The nanobody in this study covered a patch of a ribonuclease inhibitor from Sphingobacteriaceae made chiefly of helices and an adjoining loop. Glutamates dotted this surface, among methionines, aromatic side chains and stretches of exposed backbone. All structures and binding effects described here were predicted by computation, and none was measured in a laboratory.

Target sequence: MNTNNNKTILTIYLDGSTITSIPSFYKQINEQLMQEEDWQLGESLDALDDVLYGGYGKWKNYDLLEIVWKDIAVSERALGIEATKAYYEAKPGAGSAYNQDFVKEKLKQLEEGTGQTYFEMVMEIIESHRDRVSLTKKS

Starting nanobody: EVQLVESGGGLVQTGDSLRLSCAASGSSSRFYVMAWFRQAPGKQRELVARVSITGSEYYADFAKVRFTISRDTAKQTVYLQMSSLRPEDTAVYYCAVTRSQEVYWGQGTQVTVSS

Folding the sequences together gives this model.
Amino acid sequence: MNTNNNKTILTIYLDGSTITSIPSFYKQINEQLMQEEDWQLGESLDALDDVLYGGYGKWKNYDLLEIVWKDIAVSERALGIEATKAYYEAKPGAGSAYNQDFVKEKLKQLEEGTGQTYFEMVMEIIESHRDRVSLTKKS
Amino acid sequence: EVQLVESGGGLVQTGDSLRLSCAASGSSSRFYVMAWFRQAPGKQRELVARVSITGSEYYADFAKVRFTISRDTAKQTVYLQMSSLRPEDTAVYYCAVTRSQEVYWGQGTQVTVSS
């Protein structure tokens, strides 16, 4: 019997030069991680968090995920302040005053310069999975 | 519990330079936005510059030529290099840092530029 205890790694590639919008980001995530599923992730930060957790998708059968993000600066600009404002402004009306207050506060933070952009929220989610997910930045 | 300590302020003359620093402590987590603001007497607080964890920088129009923001992520510290200072730059300068959608503010450091 031959056993090997080395960890298995799935490496995926994001082409940052073609990530020009939130939909195009999730298009690449789906292309890289959801090939073996008969459904696709929604375009949400919760969906990103769930797939990186590793309960489904291509990397569920691997120990580690490596994300190589080429031309990441282009993606950062495309998912920057303006895309993030549009993201919050497009959210369906809040079902409660709390939800409306939350969105209003996030827009205020973006306007004044303290807010996290969509790109920065994606980066934070990836880092929260750092025990099993790594990110290599290129460009 | 996040604590921010600004330093480097003081009284200087027109044309001088100053370097402000702001160190964040009380947390091992990284901050995704670090920024400098200023507030002159009788005016609203305004953004001077911000820098992201990847190093992307944004500057207010008045700061674009004369000020440089930078960060040291390992030390969780943000800097503002100010040059060619003018009396209208006189203000309390505040740092702000952001993670997990929460903003933390420093207590401020006074910069006074005499003619």

Numbering runs sequentially along each chain, without an antibody scheme. Replaced residues belong to the binder, and their contact partners to the target. Each mutant was built from the running best, initially the starting nanobody, and compared with it.

The first mutant combined Arg50→Val in CDR2 with Val103→Asp in CDR3. Arg50 had formed a salt bridge with Glu120 and a hydrogen bond to the Gly113 backbone, while Val103 lay against Gln109 and Thr114. Computed binding fell sharply. The nanobody adopted another pose, with Val50 on Phe102 and Asp103 bonded to the target's Ser96. Losing either the charge pair or the nonpolar contact could have unseated it.

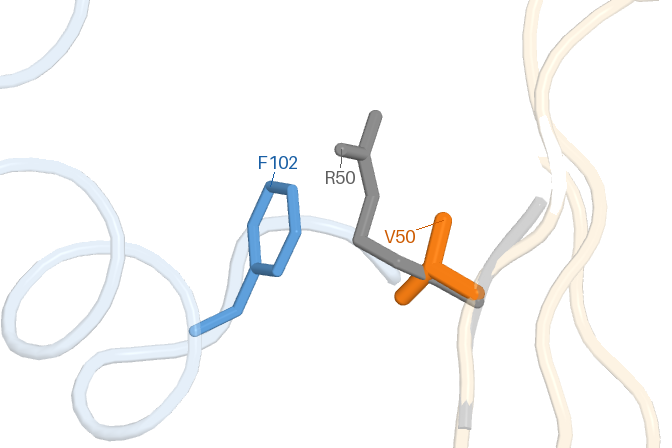
Arg50→Val near the target's Phe102, with the designs superimposed; in close-ups the old side chain is gray, the new one orange and target residues blue. Each close-up shows one of several predicted models, with close polar atoms joined by dashes; a bond that most other predictions lack is treated as absent in the text.

Ser56→Tyr in CDR2 came with Gln101→Leu in CDR3. The serine had hydrogen-bonded to Glu76; the glutamine had touched Met121 and bonded through its backbone to Lys106 and Gln116. This mutant was expected to be a stronger binder and became the running best. Tyr56 rested on Glu76 and Arg77, while Leu101 kept the backbone bonds and added packing against Lys106 and Gln116. Either may have helped by burying more surface, since even charged side chains offer nonpolar stems.

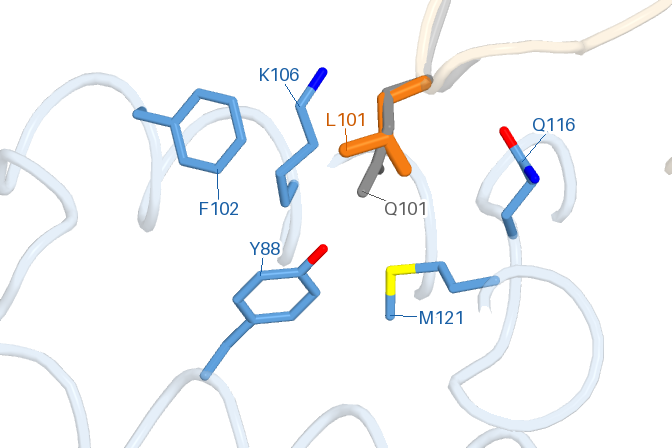
Gln101→Leu among the target's Tyr88, Phe102, Lys106, Gln116 and Met121.

Leu101→Val and Val103→Gln altered that leucine and the nearby valine lying on Gln109 and Thr114. Computed binding dropped steeply. No reliable pose emerged, so any explanation was tentative, but the shorter valine may have fallen short of Met121.

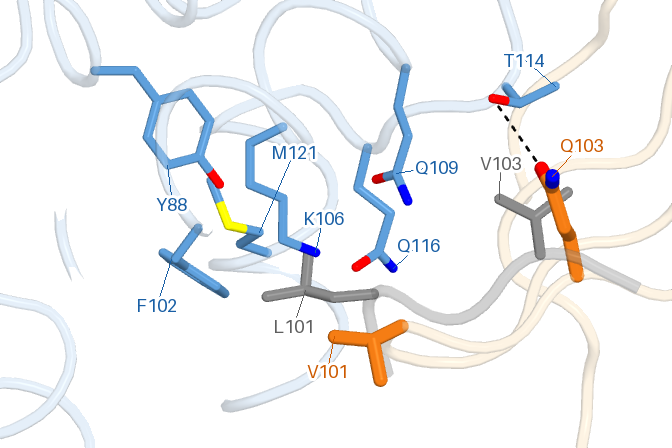
Leu101→Val and Val103→Gln near the target's Lys106, Gln109, Thr114, Gln116 and Met121.

Val33→Thr in CDR1 was paired with Ala96→Asn in CDR3. Val33 had leaned on Gln116, and Ala96 had just grazed Thr114. A much weaker binder was predicted. The complex could not be modelled with confidence; perhaps the added polar groups found no partners beside the target's loop.

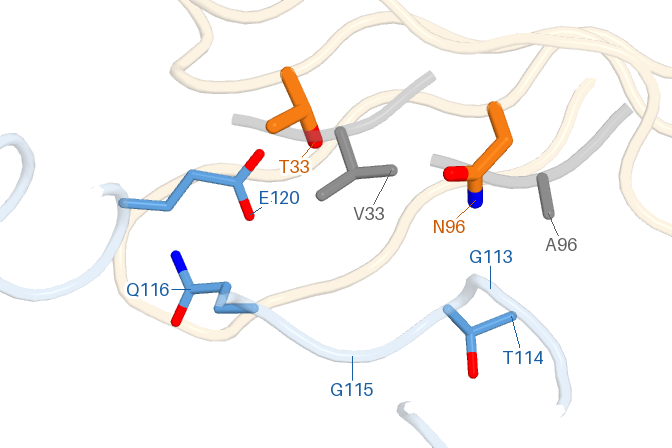
Val33→Thr and Ala96→Asn beside target residues Gly113 to Gln116 and Glu120.

Another mutant carried Tyr32→Phe in CDR1, Thr54→Ser in CDR2 and Leu101→Ile. Tyr32 had touched Gln116, Met123 and Glu124, Thr54 had bonded to Glu76 and touched Phe119, and Leu101 had met Lys106, Gln116 and Met121. Computed binding went far down. Conservative as the replacements were, they left no dependable pose from which to identify a cause.

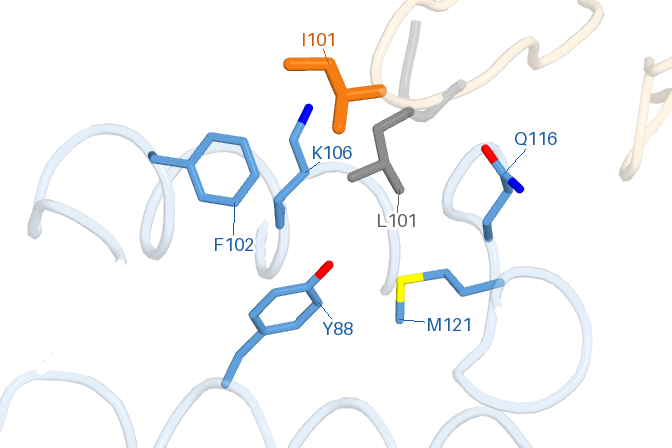
Leu101→Ile, superimposed on the earlier pose, near the target's Lys106, Gln116 and Met121.

Arg50→His and Val103→Ser revisited the arginine that held Glu120 and the backbone of Gly113 and Gly115, and the valine on Gln109 and Thr114. The mutant was expected to bind far more weakly. In a different pose, His50 bonded to Gln109 and Ser103 to the target's Asn99. Histidine, shorter and mostly uncharged, probably could not reproduce arginine's network, though the serine may also have contributed.

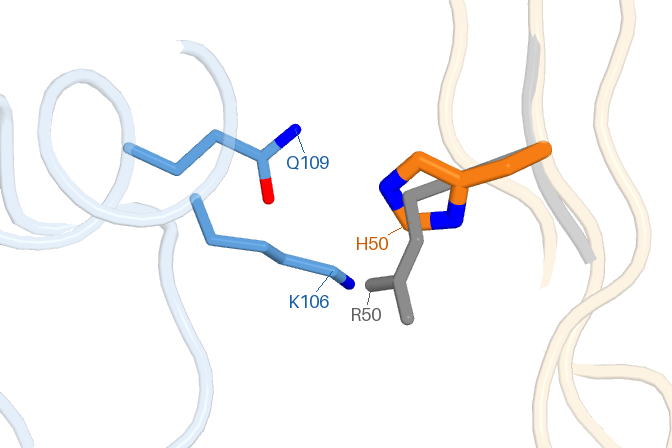
Arg50→His near the target's Lys106 and Gln109, with the designs superimposed.

Val33→Ile, made alone, added one carbon to the side chain resting on Gln116. Computed binding went down substantially. Isoleucine touched Gly115 and Glu120 as well as Gln116, so wider contact brought no benefit. It may have crowded the site where the binder's Arg50 engaged those same two residues.

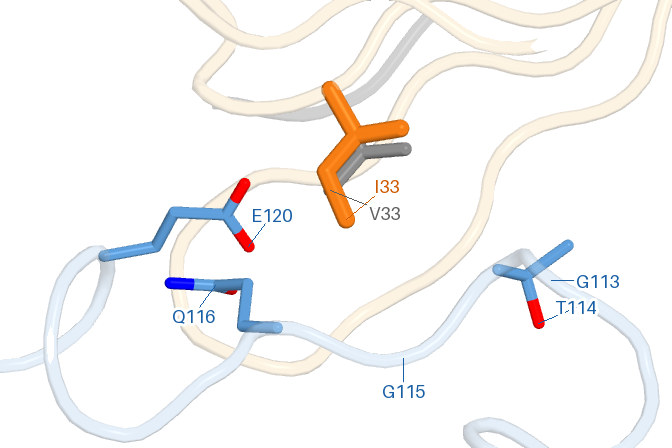
Val33→Ile beside the target's Gly115, Gln116 and Glu120.

Arg30→Asn, in CDR1, replaced a residue that lay against Glu127 and formed a salt bridge with it. Computed binding went up, and the mutant became the running best. Asn30 hydrogen-bonded to Glu127 and stayed against it, while the binder's Ile53 reached Met123 and its Thr54 reached Lys137. A shorter side chain may have let the nanobody settle closer, outweighing the lost charge pair.

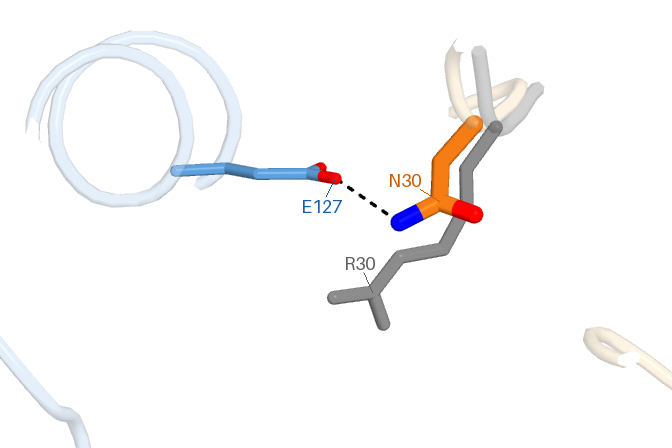
Arg30→Asn next to the target's Glu127.

Thr98→Asn changed a CDR3 residue that bonded to the Thr114 backbone and pressed on Gln116. The result was expected to be a much weaker binder. Asn98 kept the bond but lost Gln116, and the pose shifted. Despite some new packing, the bonds from Asn30 to Glu127 and from Ser52 to Glu76 disappeared. Threonine's compact, branched shape probably helped position the whole interface.

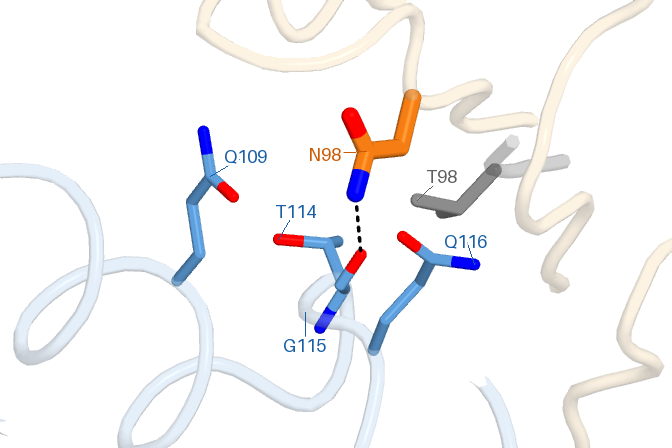
Thr98→Asn near the target's Gln109, Thr114, Gly115 and Gln116.

In CDR2, Ile53→Arg and Tyr56→Thr replaced side chains resting, respectively, on Met123 and on Glu76 and Arg77. Computed binding declined heavily. No convincing pose was found, plausibly because a charge had replaced one nonpolar contact and a small side chain another.

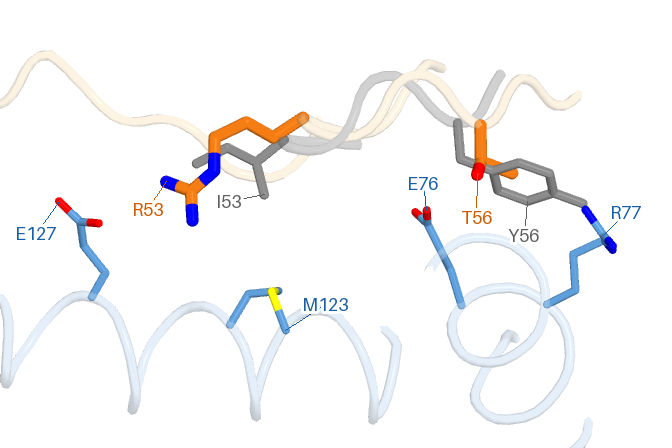
Ile53→Arg and Tyr56→Thr near the target's Glu76, Arg77, Met123 and Glu127.

Ser29→Gly and Tyr32→Met in CDR1 were joined by Tyr58→Gln in CDR2. Ser29 and Tyr58 had made no lasting contact, whereas Tyr32 had touched Gln116, Met123 and Glu124 and now also bonded to Glu127. A stronger binder was predicted, and it became the running best. Met32 kept the packing without the bond, Gly29 brushed Glu127, and Gln58 brushed Ile81. The backbones of Ser28 and Asn30 gained bonds to Arg130 and Glu127, respectively, although Leu101 no longer packed against Lys106. A more pliable CDR1 may have fitted better, but no single replacement could be credited.

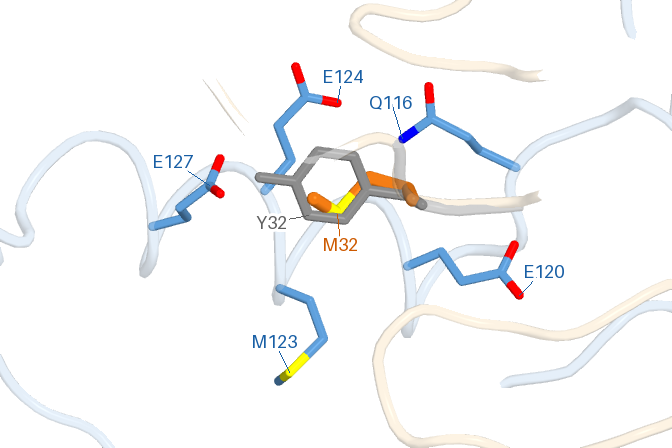
Tyr32→Met among the target's Gln116, Glu120, Met123, Glu124 and Glu127.

Met32→His was tested with Ser52→His in CDR2. The methionine had spanned Gln116, Met123 and Glu124; the serine had bonded to Glu76 and touched Glu120. Computed binding plunged. Without a trustworthy pose the cause was uncertain, though a ring may have been too bulky for the serine's place.

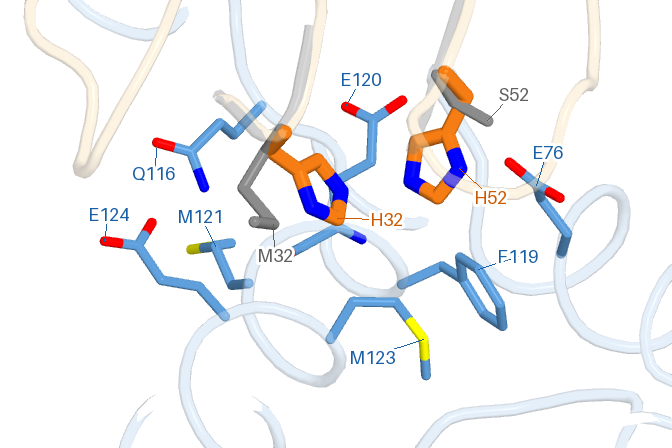
Met32→His and Ser52→His, superimposed on the earlier pose, near the target's Glu76, Gln116, Glu120, Met123 and Glu124.

Ser28→Gly, Gly29→Phe and Tyr56→Asn came together. Ser28 had bonded through its backbone to Arg130, Gly29 had skimmed Glu127, and Tyr56 had covered Glu76 and Arg77. This mutant was expected to be a far weaker binder. Neither new CDR1 residue held the target, and Asn30 lost Glu127, although the binder's Phe31 moved against Glu124 and Glu127. Asn56 bonded to Glu76 without the tyrosine's packing. A rearranged CDR1, the missing ring or both could have been responsible.

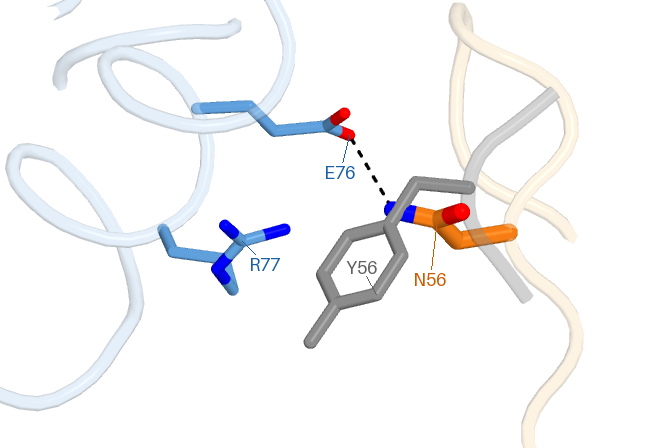
Tyr56→Asn beside the target's Glu76 and Arg77.

Ser52→Ile and Thr98→Pro removed hydroxyl-bearing residues bonded, respectively, to Glu76 and the Thr114 backbone. Computed binding decreased markedly. Ile52 merely touched Glu120 and Pro98 touched Thr114, while Met32 and Val33 slipped off Gln116. Nonpolar contact apparently could not substitute for the lost hydrogen bonds.

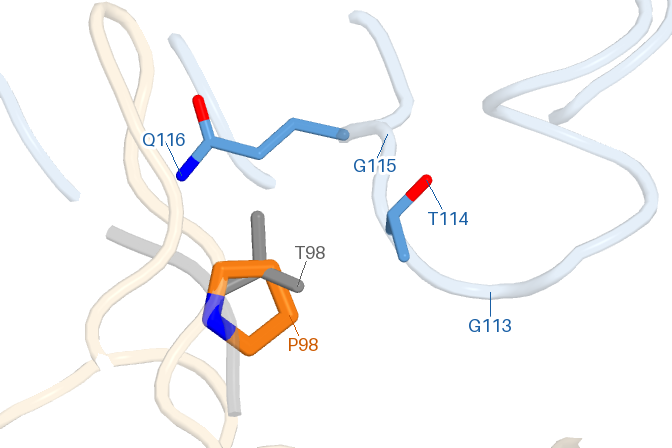
Thr98→Pro beside target residues Gly113 to Gln116.

Leu101→Ser was combined with Val103→Gln. The leucine had lain on Gln116 and Met121, the valine on Gln109 and Thr114. Computed binding went down, though less steeply than in the preceding mutant. Ser101 bonded to Lys106 and Gln116 but lost the packing, Gln103 retained only Thr114, and the framework's Phe37 left Glu112. Reduced nonpolar contact was a likely cause.

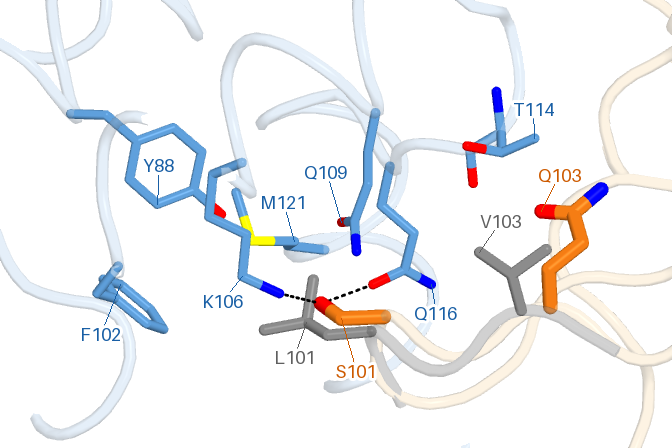
Leu101→Ser and Val103→Gln near the target's Lys106, Gln109, Thr114, Gln116 and Met121.

Ser28→Val changed only the residue whose backbone bonded to Arg130. Computed binding was essentially unchanged, and the running best was retained. Valine made just a glancing contact with Arg130, suggesting that this peripheral bond contributed little.

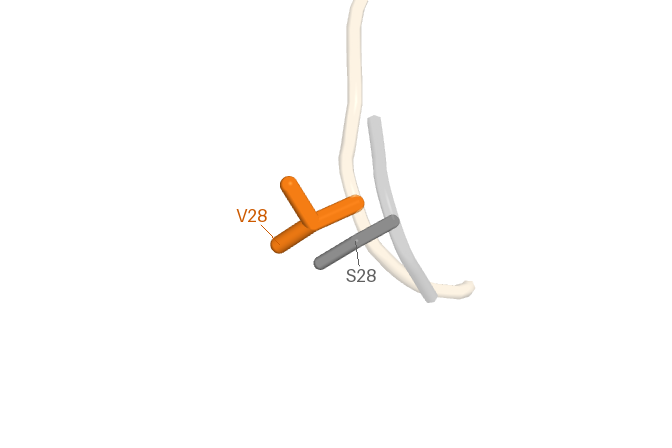
Ser28→Val, with no target residue close enough to be drawn.

Arg50→Asp and Ala96→Ser replaced the arginine linking Glu120 with the target's loop and the alanine grazing Thr114. A considerably weaker binder was predicted. No credible pose remained. Aspartate would have brought a negative charge toward Glu120, a plausible cause, although the serine's effect was not separated.

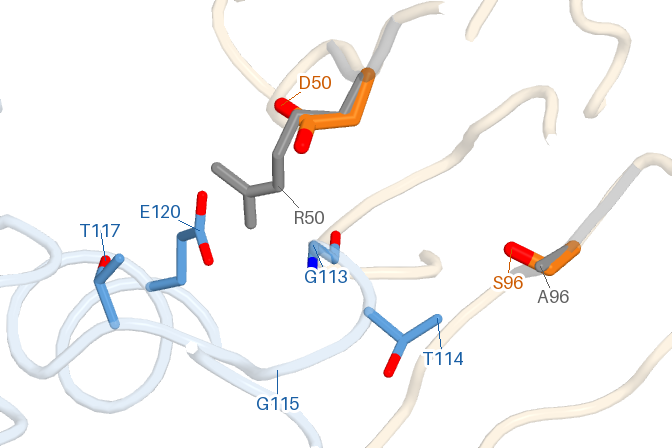
Arg50→Asp and Ala96→Ser, superimposed on the earlier pose, near the target's Gly113, Thr114, Gly115 and Glu120.

Ser28→Val returned alongside Asn30→Asp. Ser28 had bonded to Arg130, and Asn30 had held Glu127 through both backbone and side chain. Computed binding stayed about level, leaving the running best in place. Val28 again only brushed Arg130, and Asp30 kept the backbone bond despite its like charge near Glu127. As the valine alone had made little difference, position 30 seemed to tolerate a short side chain whether neutral or acidic.

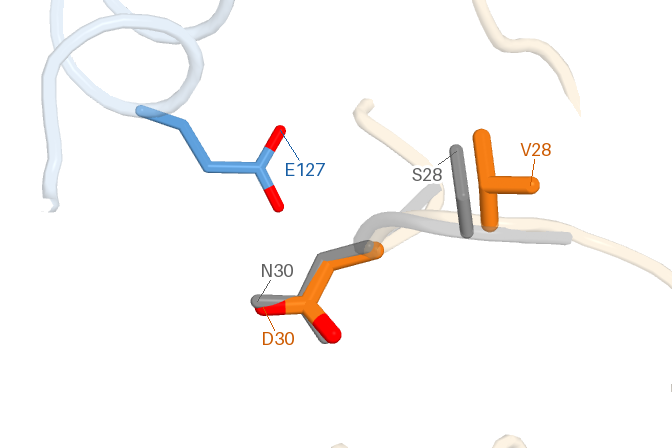
Asn30→Asp and Ser28→Val, with the target's Glu127.

The overall best design carried Ser29→Gly, Arg30→Asn, Tyr32→Met, Ser56→Tyr, Tyr58→Gln and Gln101→Leu. Its interface was modelled with confidence, and it was expected to be a much stronger binder than the starting nanobody.

Final nanobody: EVQLVESGGGLVQTGDSLRLSCAASGSSGNFMVMAWFRQAPGKQRELVARVSITGYEQYADFAKVRFTISRDTAKQTVYLQMSSLRPEDTAVYYCAVTRSLEVYWGQGTQVTVSS

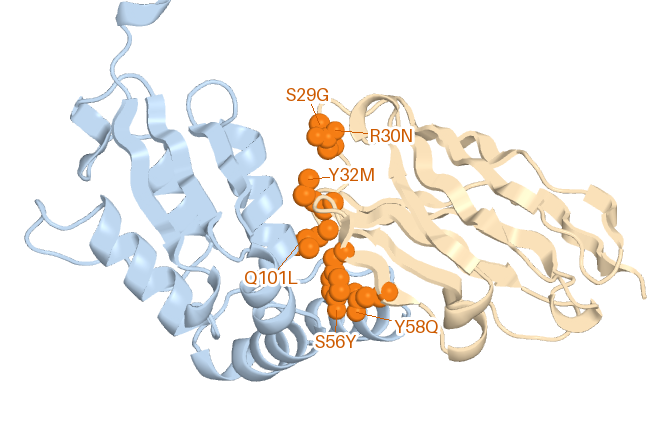
The whole final complex, with the target pale blue, the binder pale orange and side chains that differ from the start as orange spheres.

The predictions favored a close fit around the target's Gly113 to Gln116 loop. The clearest preferences, from single replacements, were for binder Val33 and Thr98 there, and for asparagine over arginine at position 30, facing Glu127. Combined replacements pointed, less certainly, to Arg50 for Glu120 and the loop backbone, and to small hydroxyl side chains at 52 and 54 for Glu76. They also suggested nonpolar cover from Met32 and Ile53 on Met123, Tyr56 on Glu76 and Arg77, Leu101 on Met121, and Val103 on Gln109 and Thr114.

Several binder contacts were never varied: Arg99 formed salt bridges with Glu124 and Glu127, Ser100 bonded to Gln116 and Glu124, and the framework's Phe37 and Trp105 lay on Thr114. Position 28 tolerated valine. The predictions argued against enlarging Val33, giving up Arg50 or Thr98, putting bulk at 52, or trading packed nonpolar side chains for polar ones. Acidic as this surface was, they did not favor a positive charge opposite every glutamate.